# Mutating a minibinder against YhbY

The target is the ribosome assembly RNA-binding protein YhbY from a Marinimicrobia bacterium.

Target sequence: MEINSKQKQLLKGVAHNTKPSIIIGKDGLTPGTLQSIKKALESKELIKIKFNAFKDSKNELAKNIELETKSSIISKIGNVFIYFRQNPDIEKRKYFLDKEI

Starting binder sequence: SFKERFIREFLRQNPGLSPQELRVQAFREFFRLLQEQLDQLEREKGGEFSDEETREAFPFSFDDFNDLLRELIREQQQ

Backbone model:
């Protein structure tokens, strides 16, 4: 899904008051952590992932997460990355972003 | 509160919609209004505004809006 710069700014603003949903620690991106990220995206669509470890490689891990979960990185603030994946099931979807504004 | 007034007014204006239709349309209207608010802020600041100014335009969490929306839809359907 393509997300333009205005949509990213809107999502960044909405995400401000949310707590990190997932914390990446010393165990890194395990299959269990990846499954937790997929579940969080499915239910919330917009999540924060905080890297408490792997600070030198966090950008590469963040890219891998984006690919493995088919989500988009909206922004990063220090060690926190904001991810978005719109739910394809309209009955579960919360974020209705217009394609053209 | 603004979000409660927004949801109650929305529900009043759309009495024939199912709970699912109300949820979808309320989310669409919520995001449309937020986009309009950001567009207005952009005009007032001459094209750019800070992350802090963006955050001030969003005074409540989306999770709180969603929770209240579910509650008020359930209340109306009783």

All structures here are computer models, and every effect on binding is predicted from them rather than measured.

## Arg23Tyr

Arg23, in the binder's second helix, hydrogen-bonds to the backbone of target Ile90, Glu91 and Arg93. What happens when it becomes tyrosine?

The design ranks lower than the start, with no reliable placement on the target, so Arg23 stays. Tyrosine's hydroxyl probably cannot replace a guanidinium group, which can reach several backbone carbonyls at once.

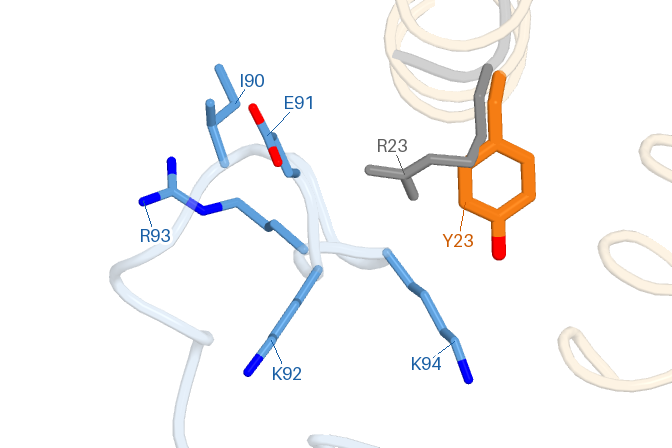
Arg23Tyr near target Ile90, Glu91 and Arg93, with the old side chain gray, the new one orange and target residues blue. In every panel, a dashed line is a polar contact in that particular model; the discussion ignores those that don't recur across predictions.

## Val24Trp

Next along the helix, binder Val24 rests against target Ile90 and Phe96. How does tryptophan fare here?

It scores below the starting design and is dropped. The model finds no convincing arrangement, perhaps because the bulky indole does not fit where a compact valine does.

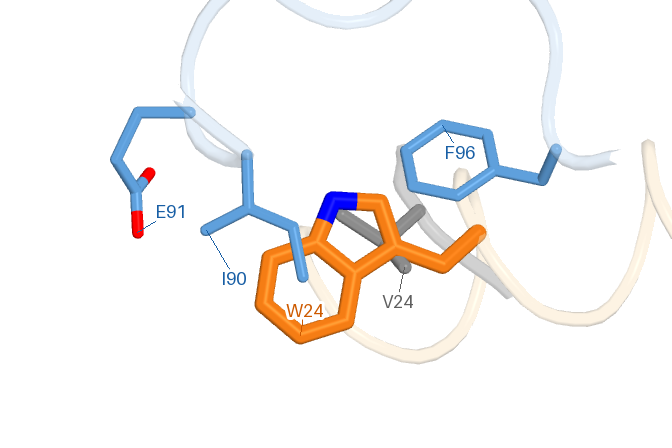
Val24Trp beside target Ile90, Glu91 and Phe96.

## Phe27Gln, Asp51Tyr and Ser61Thr

Binder Phe27 lies against target Lys94 and Phe96, Asp51 in the third helix forms a salt bridge with target Lys12, and loop residue Ser61 grazes target Asn17. What if they become glutamine, tyrosine and threonine?

The combination ranks worse than the start, and its position is uncertain. Losing the aromatic contact or the charge pair could be responsible, but their effects cannot be separated.

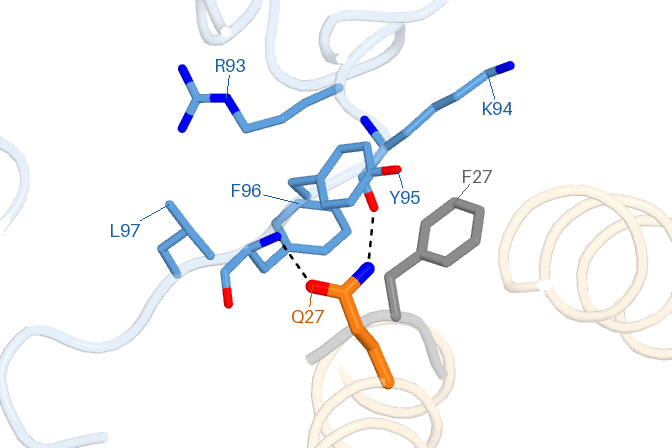
Phe27Gln near target Lys94, Tyr95 and Phe96.

## Arg28Val

Arg28, in the binder's second helix, touches target Phe96. What does a short, nonpolar valine do in its place?

This design ranks higher and becomes the best so far. The binder shifts, and Val28 meets target Phe96, Asp98 and Lys99. Binder Arg23 gains contact with target Phe96 but loses its hydrogen bond to target Glu91. The benefit may come from the new seating as much as from valine itself.

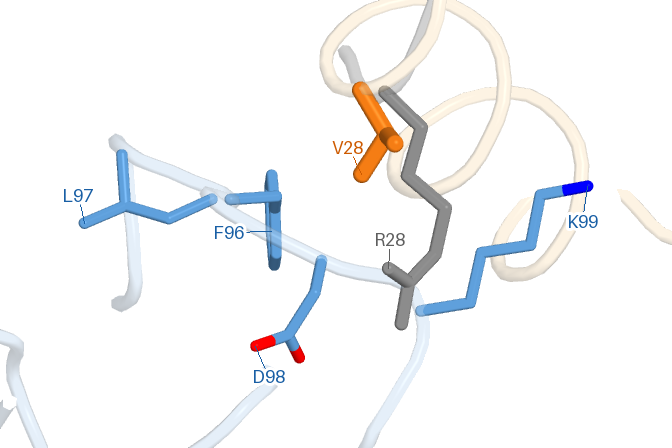
Arg28Val with target Phe96, Asp98 and Lys99.

## Phe62Asp

In the binder's fourth helix, Phe62 sits against target Val14 and Tyr95. How does aspartate compare?

It scores far below the best design so far, without a dependable bound structure, and Phe62 stays. The likely cost is trading a large hydrophobic contact for a small charged group that prefers water.

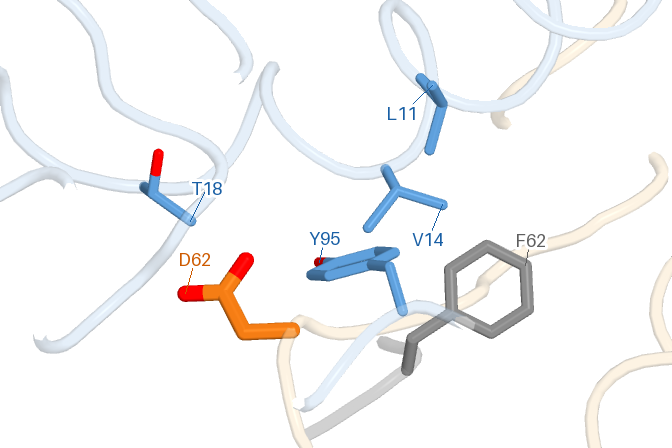
Phe62Asp near target Val14 and Tyr95.

## Val24Leu, Gln25Tyr, Gln35Ser and Arg55Gly

In the binder's second helix, Val24 touches target Phe96, Gln25 touches target Lys99, and Gln35 meets target Lys6, Gln7 and Leu10. In the third, Arg55 hydrogen-bonds to target His16. What follows from leucine, tyrosine, serine and glycine at these positions?

The design ranks far lower and is set aside. No trustworthy complex emerges. Serine shortens one contacting side chain, while glycine removes another and tends to loosen helices, but any of these mutations may contribute.

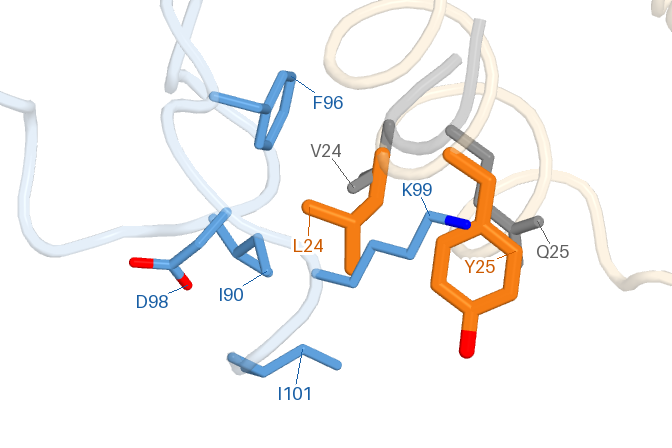
Val24Leu and Gln25Tyr near target Ile90, Phe96 and Lys99.

## Arg55Tyr

Binder Arg55 lies against target His16 as well as hydrogen-bonding to it. What if it alone changes, to tyrosine?

The result ranks better, and Tyr55 is carried forward with Val28. The ring contacts target Gly13, His16 and Asn17, while binder Glu52 and Thr54 gain contacts with target His16 and Gly13, respectively. A broad, flat side chain plausibly covers this surface well, since glycine leaves room for a close approach.

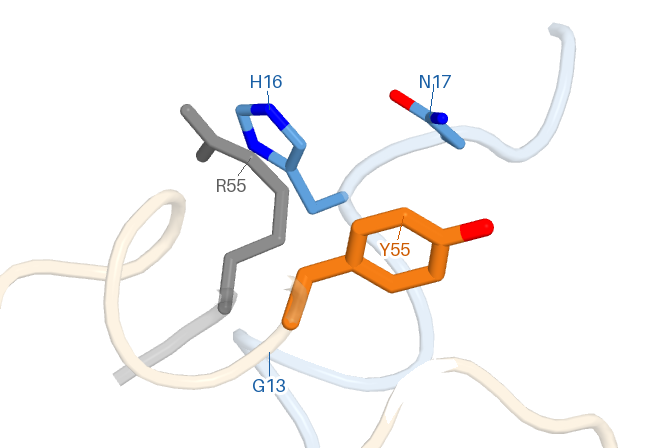
Arg55Tyr with target Gly13, His16 and Asn17.

## Val28Arg, Gln35His, Phe49Leu and Phe58Ile

Binder Val28 touches target Phe96, Asp98 and Lys99, and Gln35 touches target Lys6. In the binder's loops, Phe49 makes a backbone hydrogen bond to target Gln9, and Phe58 brushes target Leu10. How do arginine, histidine, leucine and isoleucine fare there?

Together they score above the best design so far, and all are kept. The binder shifts again: Arg28 touches target Phe96 and forms a salt bridge with target Glu100, His35 meets target Leu10, and Ile58 settles against target Gly13 and Val14. Leu49 only skims target Gln9.

Closer packing along the target helix may explain the gain. Arginine's return does not show that it now outdoes valine, since the other mutations could offset its cost.

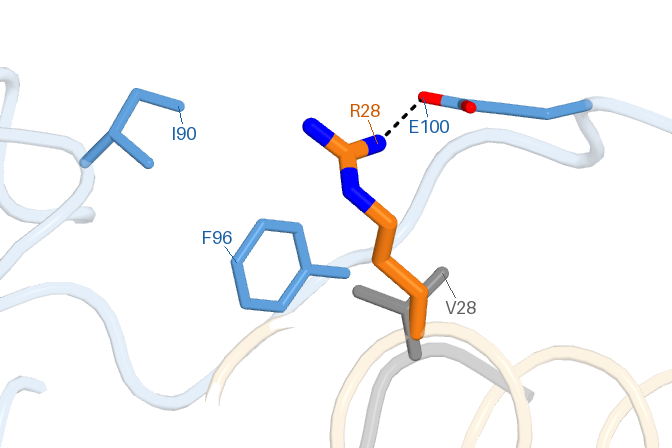
Val28Arg with target Ile90, Phe96 and Glu100.

## Phe27Glu, Phe31Gln and Phe62Met

Binder Phe27 contacts target Lys94 and Phe96. Phe31, a helical turn away, contacts target Leu10, Tyr95 and Phe96, and Phe62 contacts target Lys94 and Tyr95. What happens when these rings become glutamate, glutamine and methionine?

The design ranks higher and takes over as the best so far. Gln31 still touches target Leu10 and Tyr95 and adds hydrogen bonds to the backbone of target Lys94 and Phe96. Met62 lies against target Val14 and Tyr95, Glu27 makes only glancing contact, and binder Arg28 gains a salt bridge with target Asp98.

Glutamine's amide can both donate and accept hydrogen bonds, which probably suits the exposed backbone of this target loop, although its contribution is not isolated.

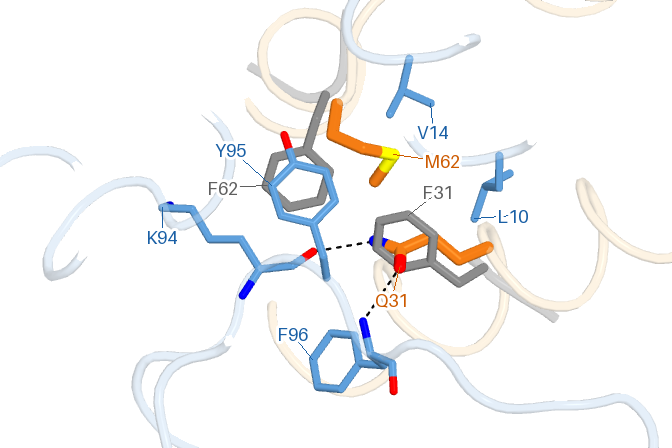
Phe31Gln and Phe62Met with target Leu10, Val14, Lys94, Tyr95 and Phe96.

## Arg23Tyr, Glu36Asn and Ile58Ser

Binder Arg23 bonds to the backbone of target Glu91 and Arg93, close to the like charge of target Lys94. Binder Glu36 similarly sits near target Glu100, and Ile58 covers target Gly13 and Val14. What do tyrosine, asparagine and serine bring?

The design ranks far worse, cannot be placed with confidence, and is discarded. Any relief from charge repulsion seems outweighed by removing arginine's hydrogen bonds, isoleucine's nonpolar surface, or both.

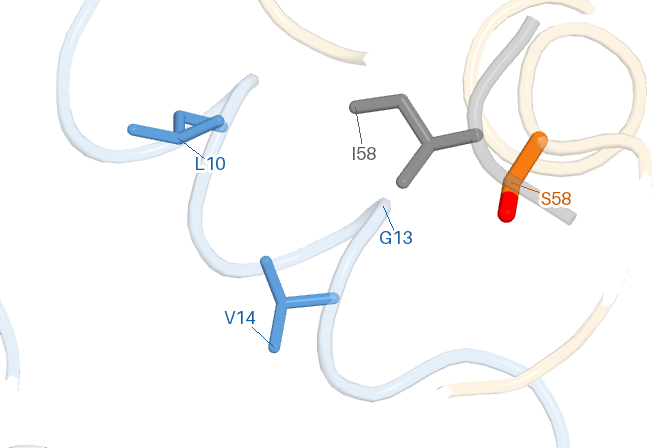
Ile58Ser near target Leu10, Gly13 and Val14.

## Leu34Met, Glu42Ser, Tyr55Lys and Pro59Arg

In the binder's second helix, Leu34 touches target Leu10, while Glu42 pairs with target Lys6 and hydrogen-bonds to target Gln9. Tyr55 rests on target His16, and loop residue Pro59 grazes target Asn17. What if they become methionine, serine, lysine and arginine?

This set scores far below the best design so far and is not kept. Its binding arrangement is unresolved. Removing an acid and adding positive charges may be unfavorable opposite a lysine-rich target helix.

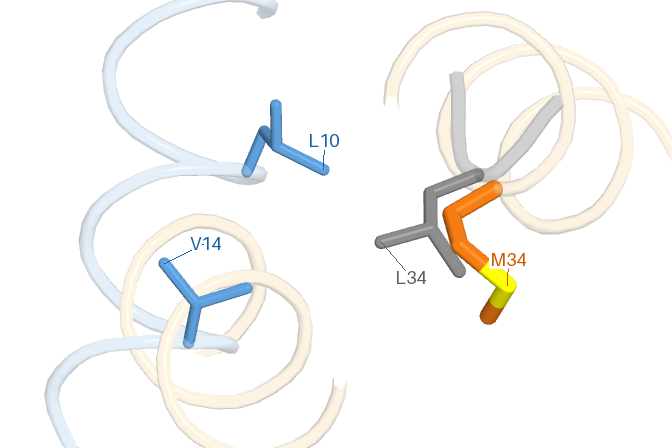
Leu34Met near target Leu10 and Val14.

## Gln20Tyr, Glu42Gln and Tyr55Lys

Gln20, early in the binder's second helix, hydrogen-bonds to the backbone of target Glu91. Glu42 engages target Lys6 and Gln9, and Tyr55 touches target His16. How do tyrosine, glutamine and lysine compare?

They rank far lower, leaving the best design unchanged. Lys55 still reaches target His16, but neither Tyr20 nor Gln42 holds a consistent contact. Binder Arg23 also loses its bonds to the target backbone, suggesting that both ends of the second helix lose their anchoring.

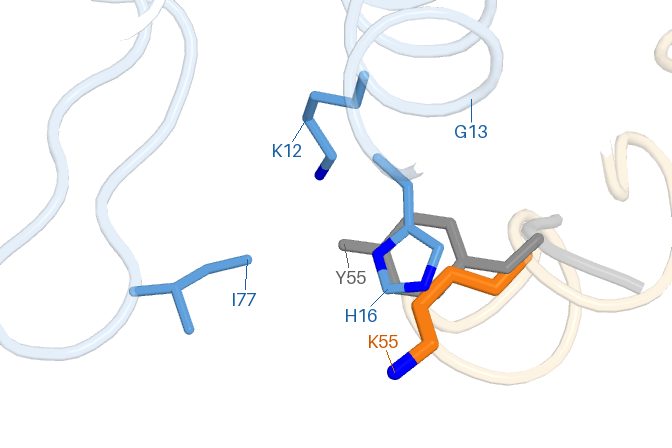
Tyr55Lys with target Lys12, Gly13 and His16.

## Glu36Tyr, Leu38Ser and Tyr55Ile

On the binder's second helix, Glu36 lies near target Glu100 and Leu38 against target Gln9 and Leu10, while Tyr55 meets target His16. What comes of tyrosine, serine and isoleucine here?

The design ranks far worse and is dropped. No clear binding position remains to explain why, though losing leucine's hydrophobic contact or tyrosine's flat face is a plausible cause.

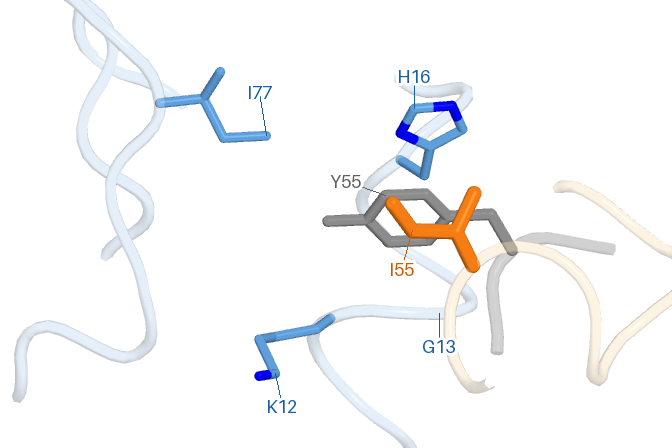
Tyr55Ile near target Lys12, His16 and Ile77.

## Met62Tyr

Binder Met62 touches target Val14 and Tyr95. What happens with tyrosine in this spot?

The design scores below the best so far, so methionine stays. Tyr62 touches the same target residues, while contacts elsewhere rearrange, including binder Gln20 losing its hydrogen bond to the backbone of target Glu91. The local contacts do not explain the drop, though the hydroxyl may suit this nonpolar patch poorly.

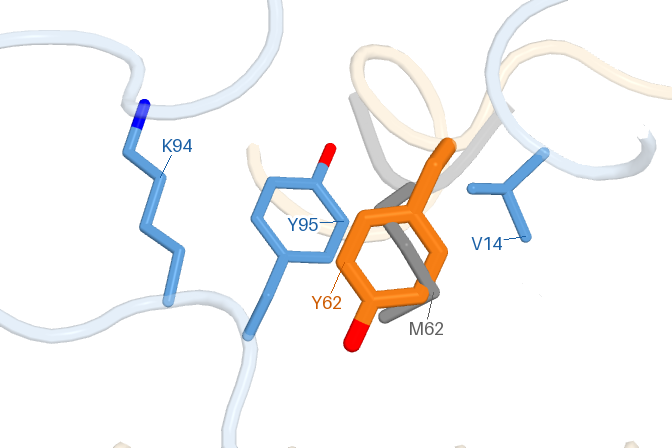
Met62Tyr with target Val14, Lys94 and Tyr95.

## Val24Glu, Arg28Lys and Gln31Phe

Binder Val24 and Arg28 both touch target Phe96, Arg28 pairs with target Asp98, and Gln31 bonds to the backbone of target Lys94 and Phe96. What if they become glutamate, lysine and phenylalanine?

This combination ranks far lower and is left behind. Phe31 contacts target Leu10, Tyr95, Phe96 and Leu97, but Glu24 and Lys28 scarcely reach the target. The bonds from binder positions 20, 23 and 31 to the target backbone disappear, and the ring's packing apparently cannot compensate.

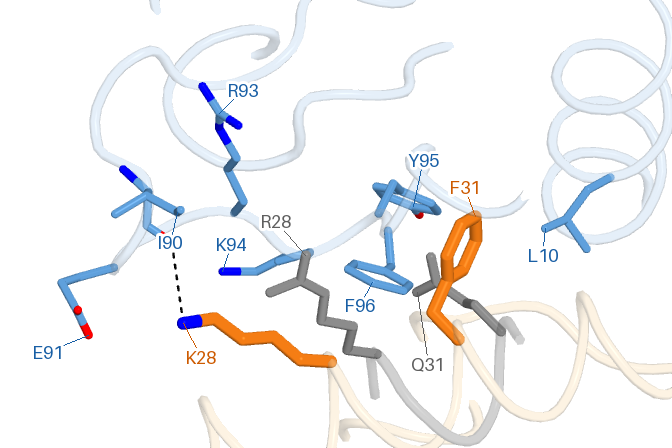
Gln31Phe and Arg28Lys with target Leu10, Lys94, Tyr95 and Phe96.

## Tyr55Glu

Binder Tyr55 leans on target His16. How does glutamate fare as the only mutation?

It scores far below the best design so far, with no reliable complex, and Tyr55 stays. Even with target Lys12 nearby, a negative charge seems a poor substitute for the ring's broad surface.

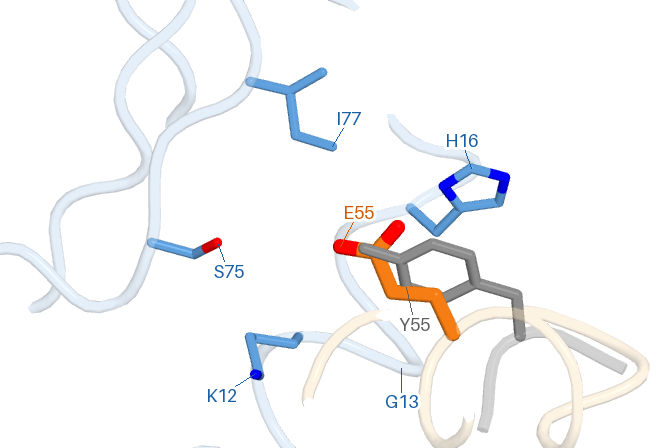
Tyr55Glu near target Lys12, Gly13 and His16.

## His35Gln

Binder His35 sits against target Leu10. What happens when it reverts to the starting glutamine?

The design ranks far worse, so histidine is retained. Gln35 touches target Ile101 instead, and binder Gln20 and Arg23 lose their bonds to the target backbone. Earlier designs accommodate glutamine, but in this setting histidine's contact may help align the whole second helix.

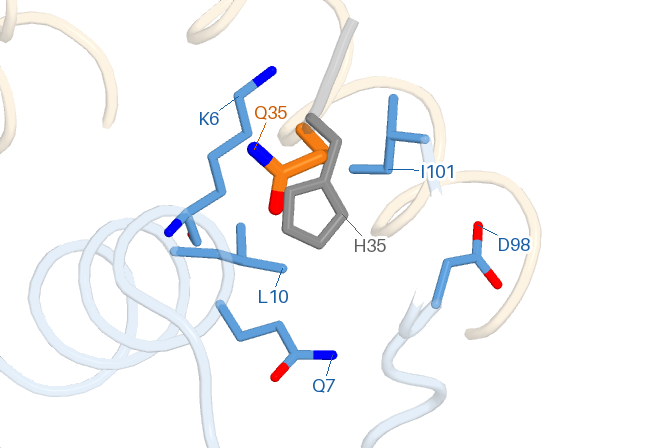
His35Gln with target Lys6, Leu10 and Ile101.

## Tyr55Leu

What if binder Tyr55, which contacts target His16, becomes leucine?

The design ranks far lower, lacks a credible placement, and is not adopted. Hydrophobicity alone appears insufficient here: branched leucine lacks the reach and flat, hydrogen-bonding end that tyrosine and arginine share.

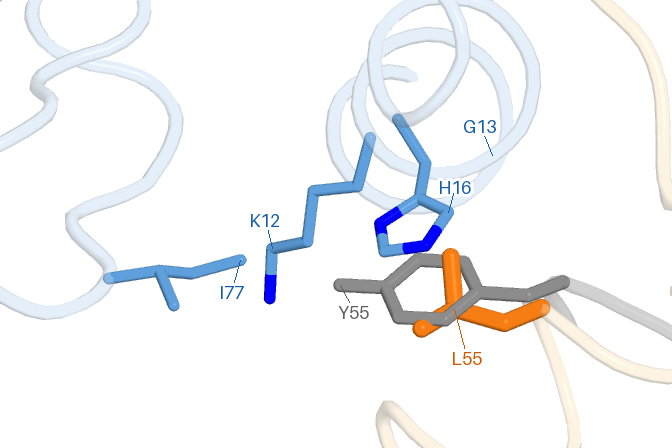
Tyr55Leu near target Gly13, His16 and Ile77.

## What this target wants from a binder

The best design overall carries Phe27Glu, Phe31Gln, Gln35His, Phe49Leu, Arg55Tyr, Phe58Ile and Phe62Met. It ranks far higher than the start, and its interface is predicted with confidence.

Final binder sequence: SFKERFIREFLRQNPGLSPQELRVQAEREFQRLLHEQLDQLEREKGGELSDEETYEAIPFSMDDFNDLLRELIREQQQ

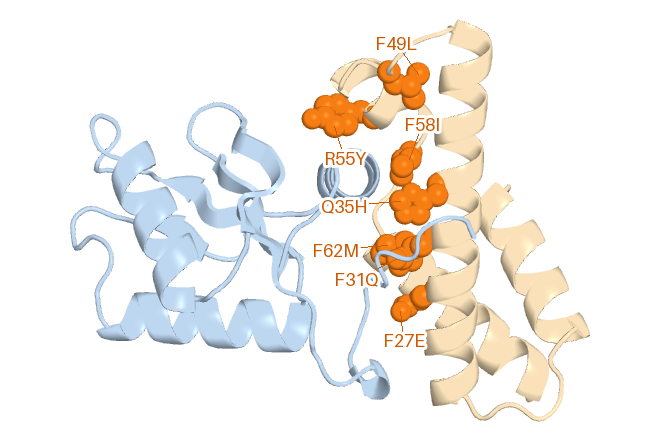
The final complex, with the target pale blue, the binder pale orange and side chains that differ from the start as orange spheres.

Along the target stretch from Glu91 to Asp98, the predictions favor hydrogen bonds to the backbone, supplied by binder Gln20, Arg23 and Gln31. Beside them, compact Val24 and Arg28 touch target Phe96, while binder Arg28 and Arg32 pair with target Asp98.

On the target helix, they favor close packing: binder Leu34, His35 and Leu38 around target Leu10, nonpolar Ile58 and Met62 at target Val14, and the flat ring of Tyr55 against target His16. Binder Asp39 and Glu42 complement target Lys6, as binder Asp51 does target Lys12. Single mutations support the choices at binder positions 23, 24, 35, 55 and 62, while the others rest on combined mutations or modelled contacts alone.

In the binder, the predictions disfavor tyrosine at 23, tryptophan's bulk at 24, a return to glutamine at 35, glutamate or leucine at 55, and aspartate or tyrosine at 62. They also suggest checking the whole interface after each mutation, since one change can undo distant hydrogen bonds.